# Reshaping a nanobody against a PIG-L family deacetylase

The target is a PIG-L family deacetylase from Alphaproteobacteria.

Target sequence: MTERYNAPLLAAAAAAPFATIDELSGGGAVLVLAPHPDDETLACGAAIAAAAEAEIEVRVAIVTDGSRSHRASARFPAERLAALRRREVTRAVGILSEGHVTPIWLGYTDLAAPEDEATFLELADRLGDLSGISAVWTTWGGDPHPDHLRTWRLALWLSARLGSQLWGCPVWGRLGTSWPVPRAMRRFASDPWRPRKARAVEAHVSQMTRLIDDDPDGFMMPPGLKTHFIATDEIFIRS

Starting nanobody, numbered sequentially: DVQLQASGGGSVQAGGSLRLSCVASQNISRFVKLGWYRQVPGSQRERVALIKVVYIEYAGSVEGRFTISRDNAKNSIYLQMNNLKPEDSAVYYCRAMGEDDYWGQGTQVTVSS

Predicted starting complex, target first:
């Protein structure tokens, strides 16, 4: 398979300064908002591992249940797929954090991530005491996926209320976007964390393999793209 | 509620070309899968071309001859069909998949030898 990458974005990222984990955390605890189970690992898994190693408090919240990646599968109807993906992300985050972090499962339906303030307030209440959060990490709003844009808007709303930093980490924006190339980027050097990130990526078995093979339109991460996420520096776009 | 309007079908001799268009009543950037399917009477609809976010898949029988594309500004999906064969004769349906799954009304393509 031939990947068509977003060359302007990746070139801008390659020219961006490196960030330390302390810079990315904003001096306090970090909240990661992942639209689907796997986005936390793909977007910023190396940074999550580094934060855990540095004993920075990390909370990982999974917004949607990922239940629609294989809509036509008879073997994995929506409820069963959601349960499987919850187990996968729990294992992935456990690998990244060496067992110190269990993700918060928000359970919204895939392709129906929250988009109104009333729901944002309910979600924020479920996240518990956020007073120590100094940075929010999420997927970049320029990713061409509706749940990524909705979660970006949630993160904008939440970070404004907390007074925290907000960093967007492109996943699908690495392949293409309708957004302009951003100006405020950092790279996070992933090399020291690559073995751990690779194990966490592979823990998302339903997304990374043909485990679910009875839906011809179902998602499977192309191997070249999987290698790209594991092997390249993570991108943090300052909001 | 999304309406998809397919057009551009017609009759053409083998070796010819056609371009199909599908205009959506809402912003197509909200969909995660956009595609074209075709159906011959008495058969199941078969996938012709599918855009999965940023990845494109084609049926083997059309690869190299057909090109799917999208224009978000015009809320449109296109299928450029080159080197058409009689076996390509079918009703072609566009599909948009997001929270719900939407189909166009279809447009007939007839390829004569």
């Amino acid at each position: 398979m031939t990947e068509r990458y977003n060359a302007p974005l990746l070139a801008a990222a390659a020219a961006a300064p490196f960030a330390t984990i302390d810079e990315l955390s904003g001096g306090g605890a970090v909240l990661v908002l992942a639209p689907h189970p796997d986005d936390e690992t793909l977007a910023c898994g190396a940074a999550i591992a580094a934060a855990a190693e540095a004993e920075i408090e990390v909370r990982v919240a999974i917004v949607t249940d990922g239940s629609r990646s294989h809509r036509a599968s008879a073997r994995f109807p929506a409820e069963r797929l959601a349960a499987l993906r919850r187990r996968e992300v729990t294992r992935a985050v456990g690998i990244l954090s060496e067992g110190h972090v269990t993700p918060i499962w928000l359970g919204y339906t895939d392709l129906a991530a929250p988009e109104d303030e009333a729901t944002f307030l309910e979600l924020a209440d479920r996240l518990g005491d956020l007073s120590g959060i100094s940075a929010v990490w999420t997927t970049w709003g320029g990713d061409p996926h509706p749940d990524h844009l909705r979660t970006w808007r949630l993160a904008l709303w939440l970070s404004a209320r907390l007074g925290s930093q907000l960093w967007g980490c492109p996943v699908w924006g690495r392949l293409g976007t309708s957004w302009p190339v951003p100006r405020a980027m950092r790279r996070f050097a992933s090399d020291p964390w690559r073995p751990r990130k690779a194990r966490a990526v592979e823990a998302h078995v339903s997304q990374m393999t043909r485990l679910i093979d009875d839906d011809p339109d179902g998602f499977m991460m192309p191997p070249g793209l999987k290698t790209h996420f594991i092997a390249t520096d993570e991108i943090f776009i300052r909001s | 509620d999304v309406q998809l309007q397919a057009s551009g079908g017609g009759s053409v001799q083998a070796g010819g070309s056609l371009r199909l268009s599908c205009v959506a009543s809402q912003n197509i950037s909200r969909f995660v899968k956009l595609g074209w399917y075709r159906q011959v009477p008495g058969s199941q609809r078969e996938r012709v071309a599918l855009i999965k976010v940023v990845y494109i898949e084609y049926a083997g029988s059309v690869e190299g001859r057909f090109t799917i594309s999208r224009d978000n500004a015009k809320n449109s999906i296109y299928l450029q069909m080159n080197n058409l064969k009689p076996e390509d004769s079918a009703v072609y349906y566009c599909r948009a998949m997001g929270e719900d799954d939407y189909w166009g009304q279809g447009t007939q393509v007839t390829v004569s030898s």

All structures and binding changes here are computed predictions, not laboratory measurements.

## V32I

The binder's V32, in CDR1, rests against target L111, H145 and P146. What does V32I do to predicted binding?

Prediction: It impairs it, so the starting design remains the reference, the best so far. No reliable pose emerges. Isoleucine adds just one carbon, which suggests there is little spare room here.

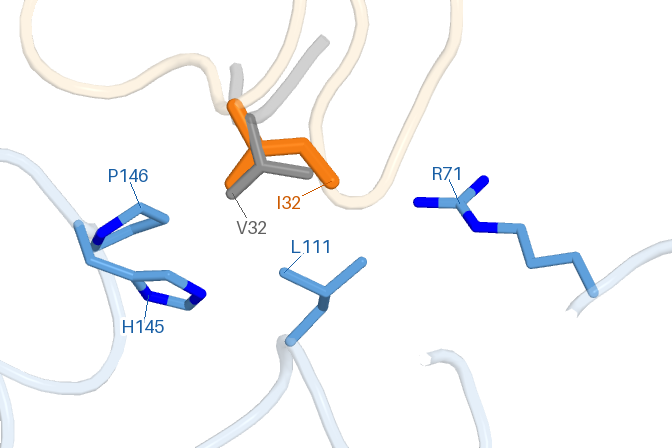
V32I near target L111, H145 and P146, with the old side chain gray, the new one orange and target residues blue. Here and below, any dashes link polar atoms that lie close in one sampled model; the discussion ignores those that don't recur across predictions.

## S29A/V32T/E57P

Besides V32, this design replaces S29, which grazes target P146, and E57, which has no lasting contact. If built, would it be expected to beat the reference?

Prediction: Probably not; it falls far short, with no dependable pose. Threonine may put an unwelcome hydroxyl on a nonpolar patch, and proline may strain CDR2, but their effects cannot be separated.

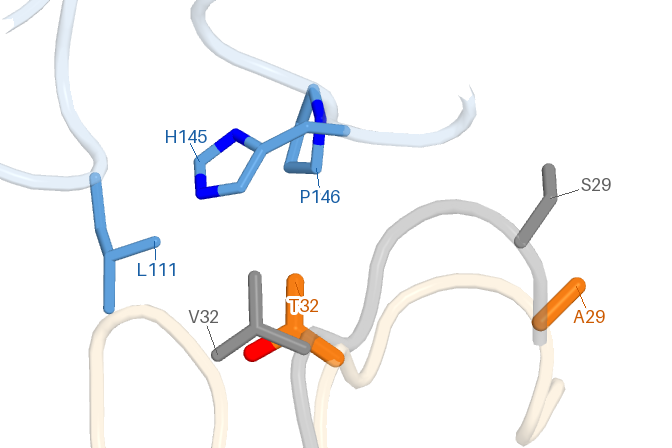
V32T and S29A, with target L111, H145 and P146.

## V32A

Alanine trims the valine that touches target L111, H145 and P146. Is the modelled binding tighter or looser?

Prediction: Much looser, and the pose is uncertain. Since larger and smaller side chains both lose, valine's fit seems to matter.

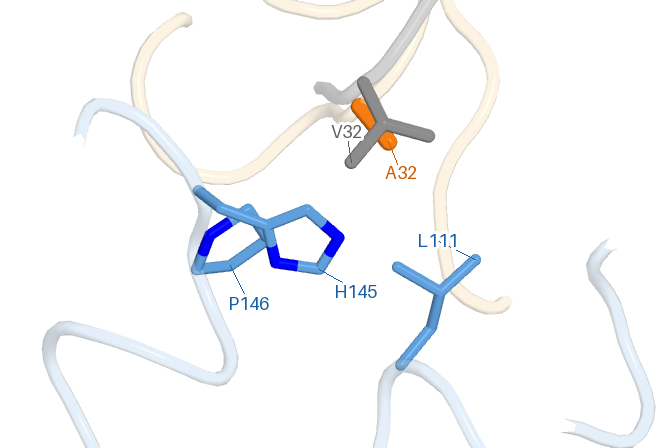
V32A beside target L111, H145 and P146.

## V53A

In CDR2, V53 lies against target P144 and W172. What does V53A do to predicted binding?

Prediction: It impairs it severely, leaving no trustworthy pose. A lone methyl probably covers too little of these two rings.

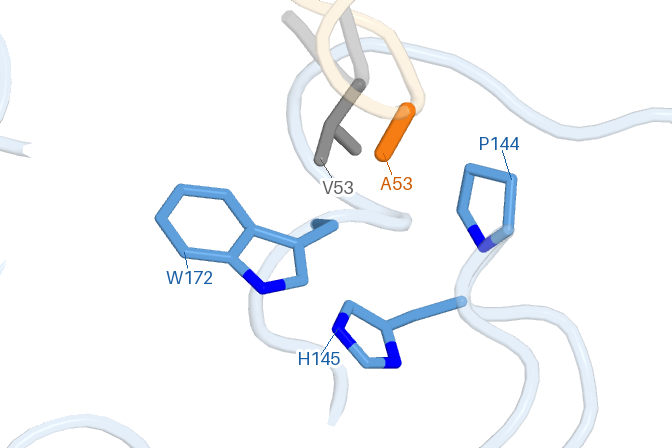
V53A beside target P144, H145 and W172.

## L50N/V53W/E57L

L50 touches target D217, V53 meets target P144 and W172, and E57 makes no regular contact. Would this design be expected to outdo the reference?

Prediction: Probably not; it trails badly and finds no convincing pose. Tryptophan may be too bulky at 53, though the other replacements could contribute.

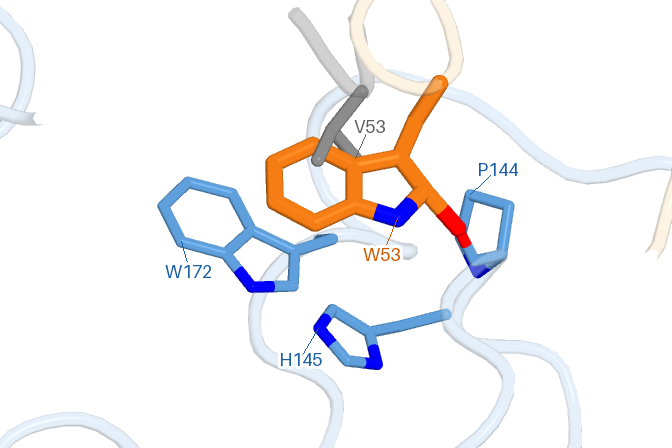
V53W with target P144, H145 and W172.

## K33T/R95V/E99L

K33 hydrogen-bonds to the backbone of target D217, and R95 forms a salt bridge with that aspartate. E99, in CDR3, brushes target R68, R71, L111 and A112. Is predicted binding tighter or looser?

Prediction: Tighter, and this design becomes the reference. T33 and V95 make no steady contact, but L99 packs against target R68 and L111 and hydrogen-bonds to R68 through the backbone. Binder K52 and D101 gain salt bridges to target D217 and R71, respectively, while binder Y37, R47 and L50 lose contacts. Nonpolar packing at 99 may outweigh the losses, although no replacement is tested alone.

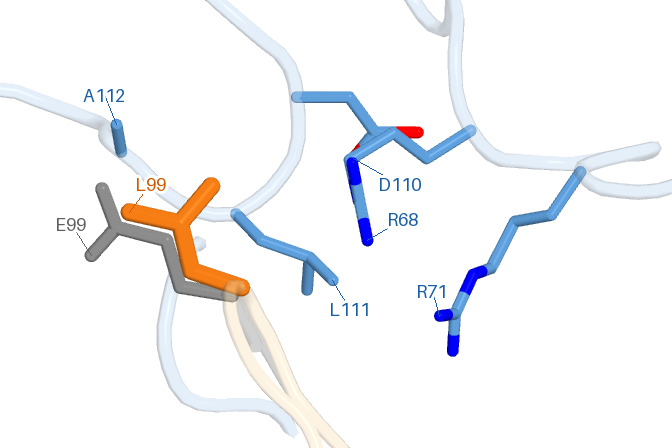
E99L among target R68, R71, L111 and A112.

## R30E/V95R/L99W

R30 skims target P146 and R150, V95 has no steady partner, and L99 lies on target R68 and L111. How does predicted binding respond?

Prediction: It improves, and all three replacements are carried forward. R95 recovers its salt bridge to target D217, and binder Y37 its hydrogen bond, though the K52 and D101 bridges go. W99 packs against target R68, T109 and L111, with backbone hydrogen bonds to R68 and R71. E30 only grazes target P146, but removes a positive charge near R150. Broader packing and better charge matching may both help.

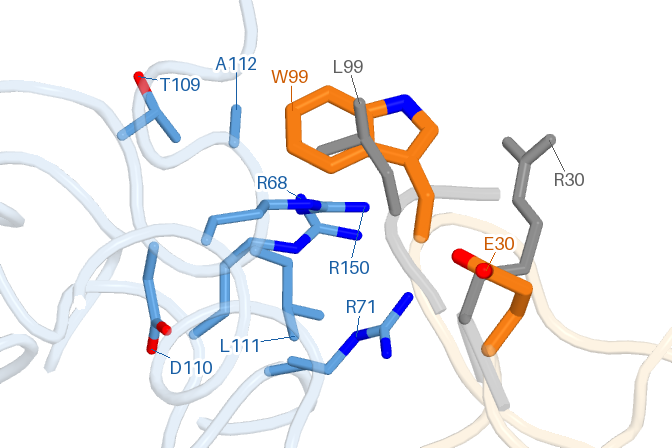
L99W and R30E, with target R68, R71, T109, L111 and R150.

## V54A

In the reference, V54 contacts target P144, W172, L175 and G176. Would V54A be expected to bind better?

Prediction: Most likely, yes, and it becomes the reference. A54 packs only against target L175, so lost contacts need not be costly. Perhaps the smaller side chain lets the binder settle more comfortably; in this model, E30 also forms a salt bridge with target R150.

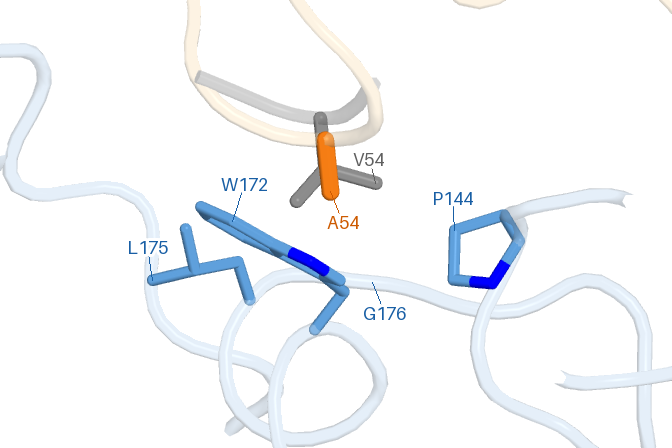
V54A near target P144, W172, L175 and G176.

## A54D/Y55N/R95M

A54 touches target L175, Y55 lies against target M1, L175 and P222, and R95 pairs with target D217. Is the computed binding tighter or looser?

Prediction: Far looser, with no reliable pose. Polar groups on a greasy surface and the loss of a charge pair are both plausible causes.

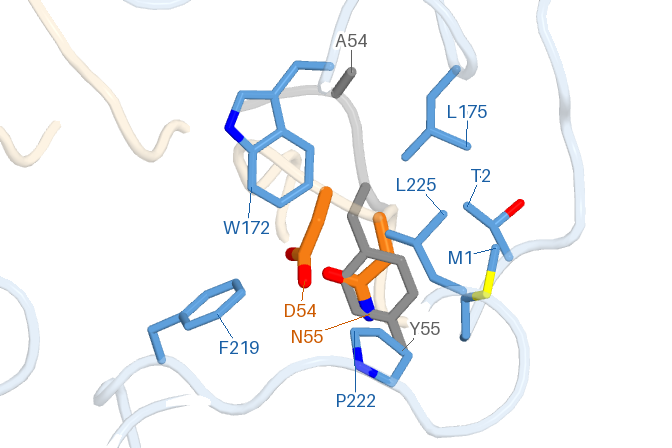
A54D and Y55N laid onto the reference pose, near target M1, W172, L175 and P222.

## L50N/Y55F/G98E

L50 now only brushes target D217, Y55 contacts target M1, L175 and P222, and G98 makes a backbone hydrogen bond to target R71. What happens to predicted binding?

Prediction: It drops sharply. N50 stays marginal, F55 packs against target F219 and P222, and E98 loses the hydrogen bond. The E30 salt bridge also goes, although binder K52 gains hydrogen bonds. Position 98 may need glycine's small size or flexibility.

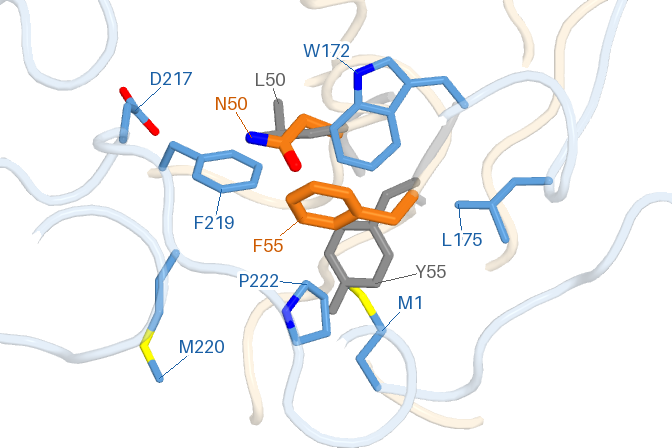
Y55F and L50N, with target M1, L175, D217, F219 and P222.

## S29P/I56V/Y58T

S29 grazes target P146, I56 grazes target M1 and R4, and Y58 has no persistent contact. Would this design be expected to beat the reference?

Prediction: Probably not; it falls far behind, without a credible pose. Such light contacts do not explain the loss. Altered loop shape is one possibility.

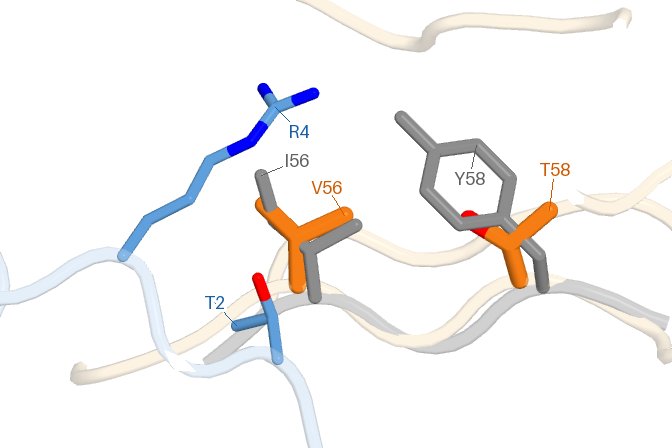
I56V and Y58T laid onto the reference pose, near target T2 and R4.

## V53P/I56T/W99E

V53 sits against target P144, H145 and W172, I56 skims target M1 and R4, and W99 covers target R68, T109 and L111. Is modelled binding tighter or looser?

Prediction: Much looser. P53 only brushes its neighbours, T56 loses contact, and the E30 salt bridge disappears. E99 keeps the backbone hydrogen bond to target R68 but packs only against A112. Nearby arginines do not seem to make glutamate a substitute for a large ring, though all three replacements may contribute.

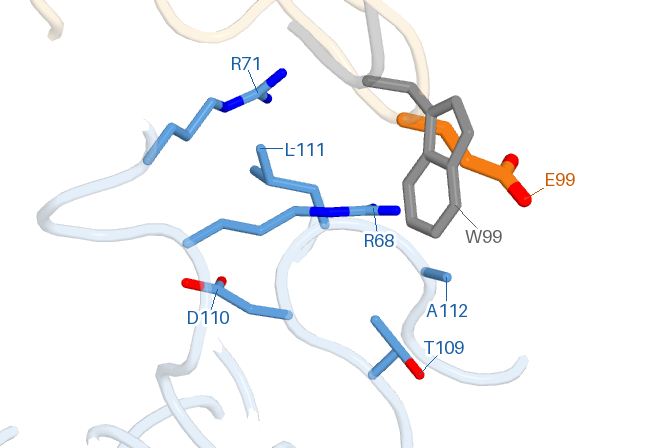
W99E among target R68, R71, T109, L111 and A112.

## S29A

S29 makes only glancing contact with target P146. What does S29A alone do to predicted binding?

Prediction: It has essentially no effect, and the reference stays. A29 touches P146 just as lightly, so the hydroxyl appears dispensable.

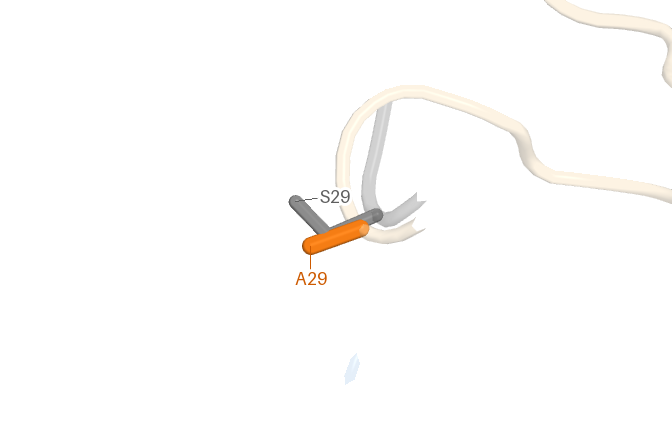
S29A, with no target residue close enough to be drawn.

## S29K/V53A/Y55V

S29 borders target P146, while V53 and Y55 together cover target P144, H145, W172, M1, L175 and P222. Would this design be expected to surpass the reference?

Prediction: Probably not; it falls short. K29 stays peripheral, A53 keeps only target W172, and V55 meets W172 and P222. Binder V32 loses its packing on target P146. Thinner nonpolar coverage probably outweighs the new contacts that binder K52 makes.

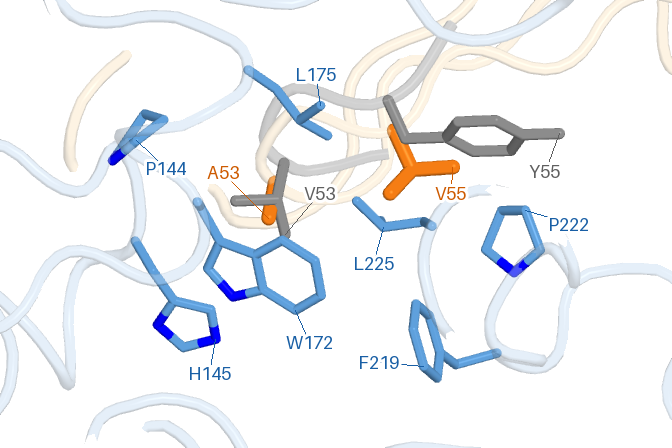
Y55V and V53A, with target P144, H145, W172, L175 and P222.

## E30I/A54M/G98R

E30 pairs with target R150, A54 touches target L175, and G98 hydrogen-bonds to target R71 through the backbone. Is predicted binding tighter or looser?

Prediction: Far looser, with no dependable pose. The design removes a charge pair, enlarges position 54 and puts arginine near target arginines; any of these could be responsible.

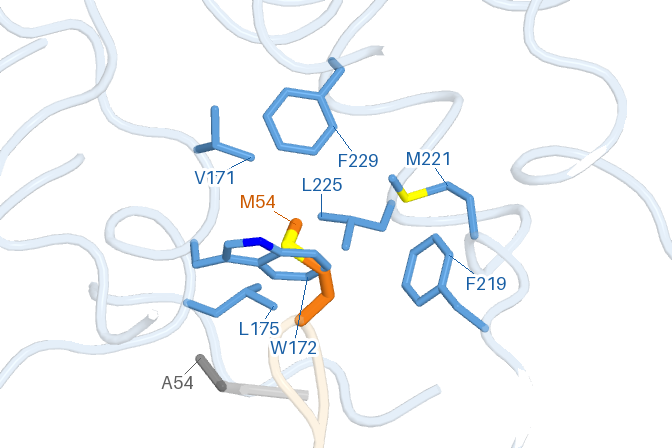
A54M laid onto the reference pose, near target W172, L175 and F219.

## E30R/T33R/W99L

E30 bridges to target R150, T33 has no steady partner, and W99 spans target R68, T109 and L111. How does predicted binding change?

Prediction: It weakens. R33 gains a hydrogen bond to the backbone of target D217, but R30 loses the salt bridge, and L99 retains only a backbone hydrogen bond to target R71. Extra contacts around D217 apparently cannot compensate.

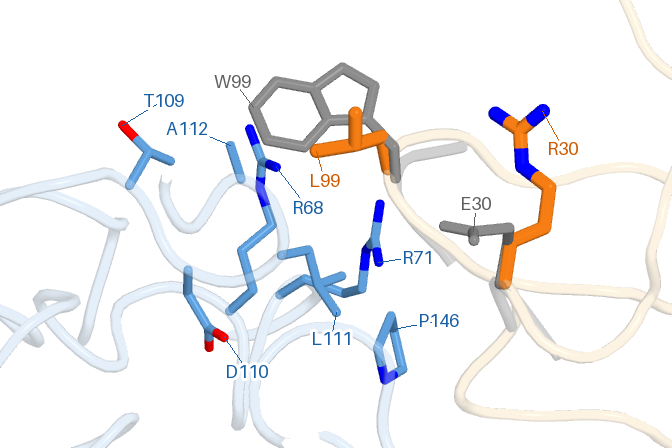
W99L and E30R, with target R68, R71, T109, L111 and P146.

## L50I/A54G/Y55F

L50 skims target D217, A54 rests on target L175, and Y55 contacts target M1, L175 and P222. Would this design be expected to beat the reference?

Prediction: Probably not; it falls short. I50 loses contact, G54 merely brushes target E3 and L175, and F55 packs against target W172, L175, F219 and P222. Glycine may trim too much or loosen the loop, but the effect is not isolated.

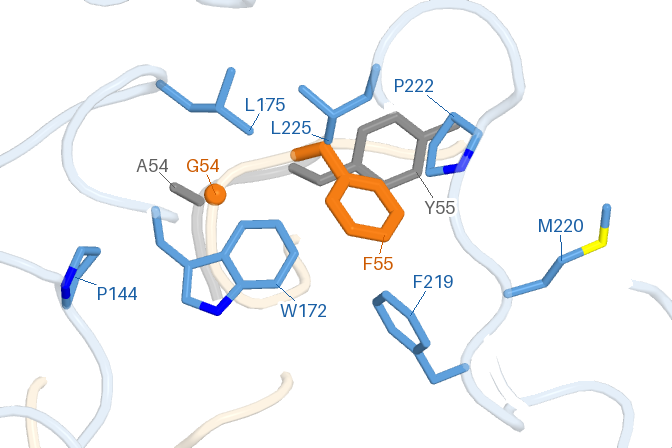
Y55F and A54G, with target W172, L175, F219 and P222.

## What the predictions favor

The best design carries R30E/K33T/V54A/E99W. It is predicted to bind far better than the start, with a confidently modelled interface.

Final sequence: DVQLQASGGGSVQAGGSLRLSCVASQNISEFVTLGWYRQVPGSQRERVALIKVAYIEYAGSVEGRFTISRDNAKNSIYLQMNNLKPEDSAVYYCRAMGWDDYWGQGTQVTVSS

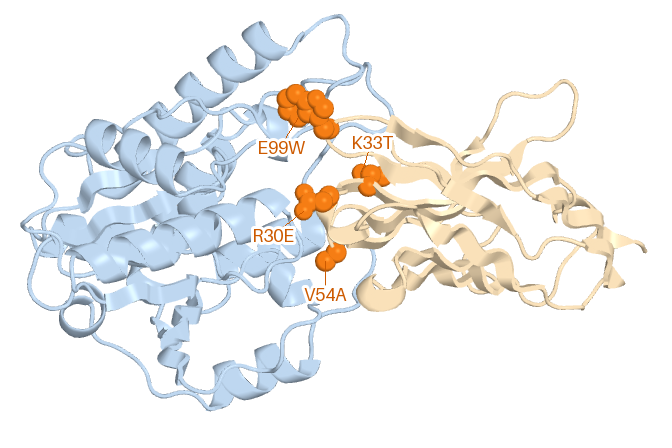
The final complex, with the target pale blue, the binder pale orange and side chains that differ from the start as orange spheres.

The predictions favor closely fitted nonpolar side chains: V32 against target L111, H145 and P146, V53 against target P144, H145 and W172, and a small A54 against target L175. These three choices have support from single replacements.

Combined replacements point to tyrosine at 55, glycine at 98 and tryptophan at 99, with the last two making backbone hydrogen bonds to target R71. They also favor opposite charges, with binder E30 facing target R150 and binder R95, assisted by Y37, holding target D217.

The changes to avoid are resizing V32, shrinking V53 and, less certainly, putting bulk or charge at 54 or 98. More contacts alone do not guarantee better predicted binding.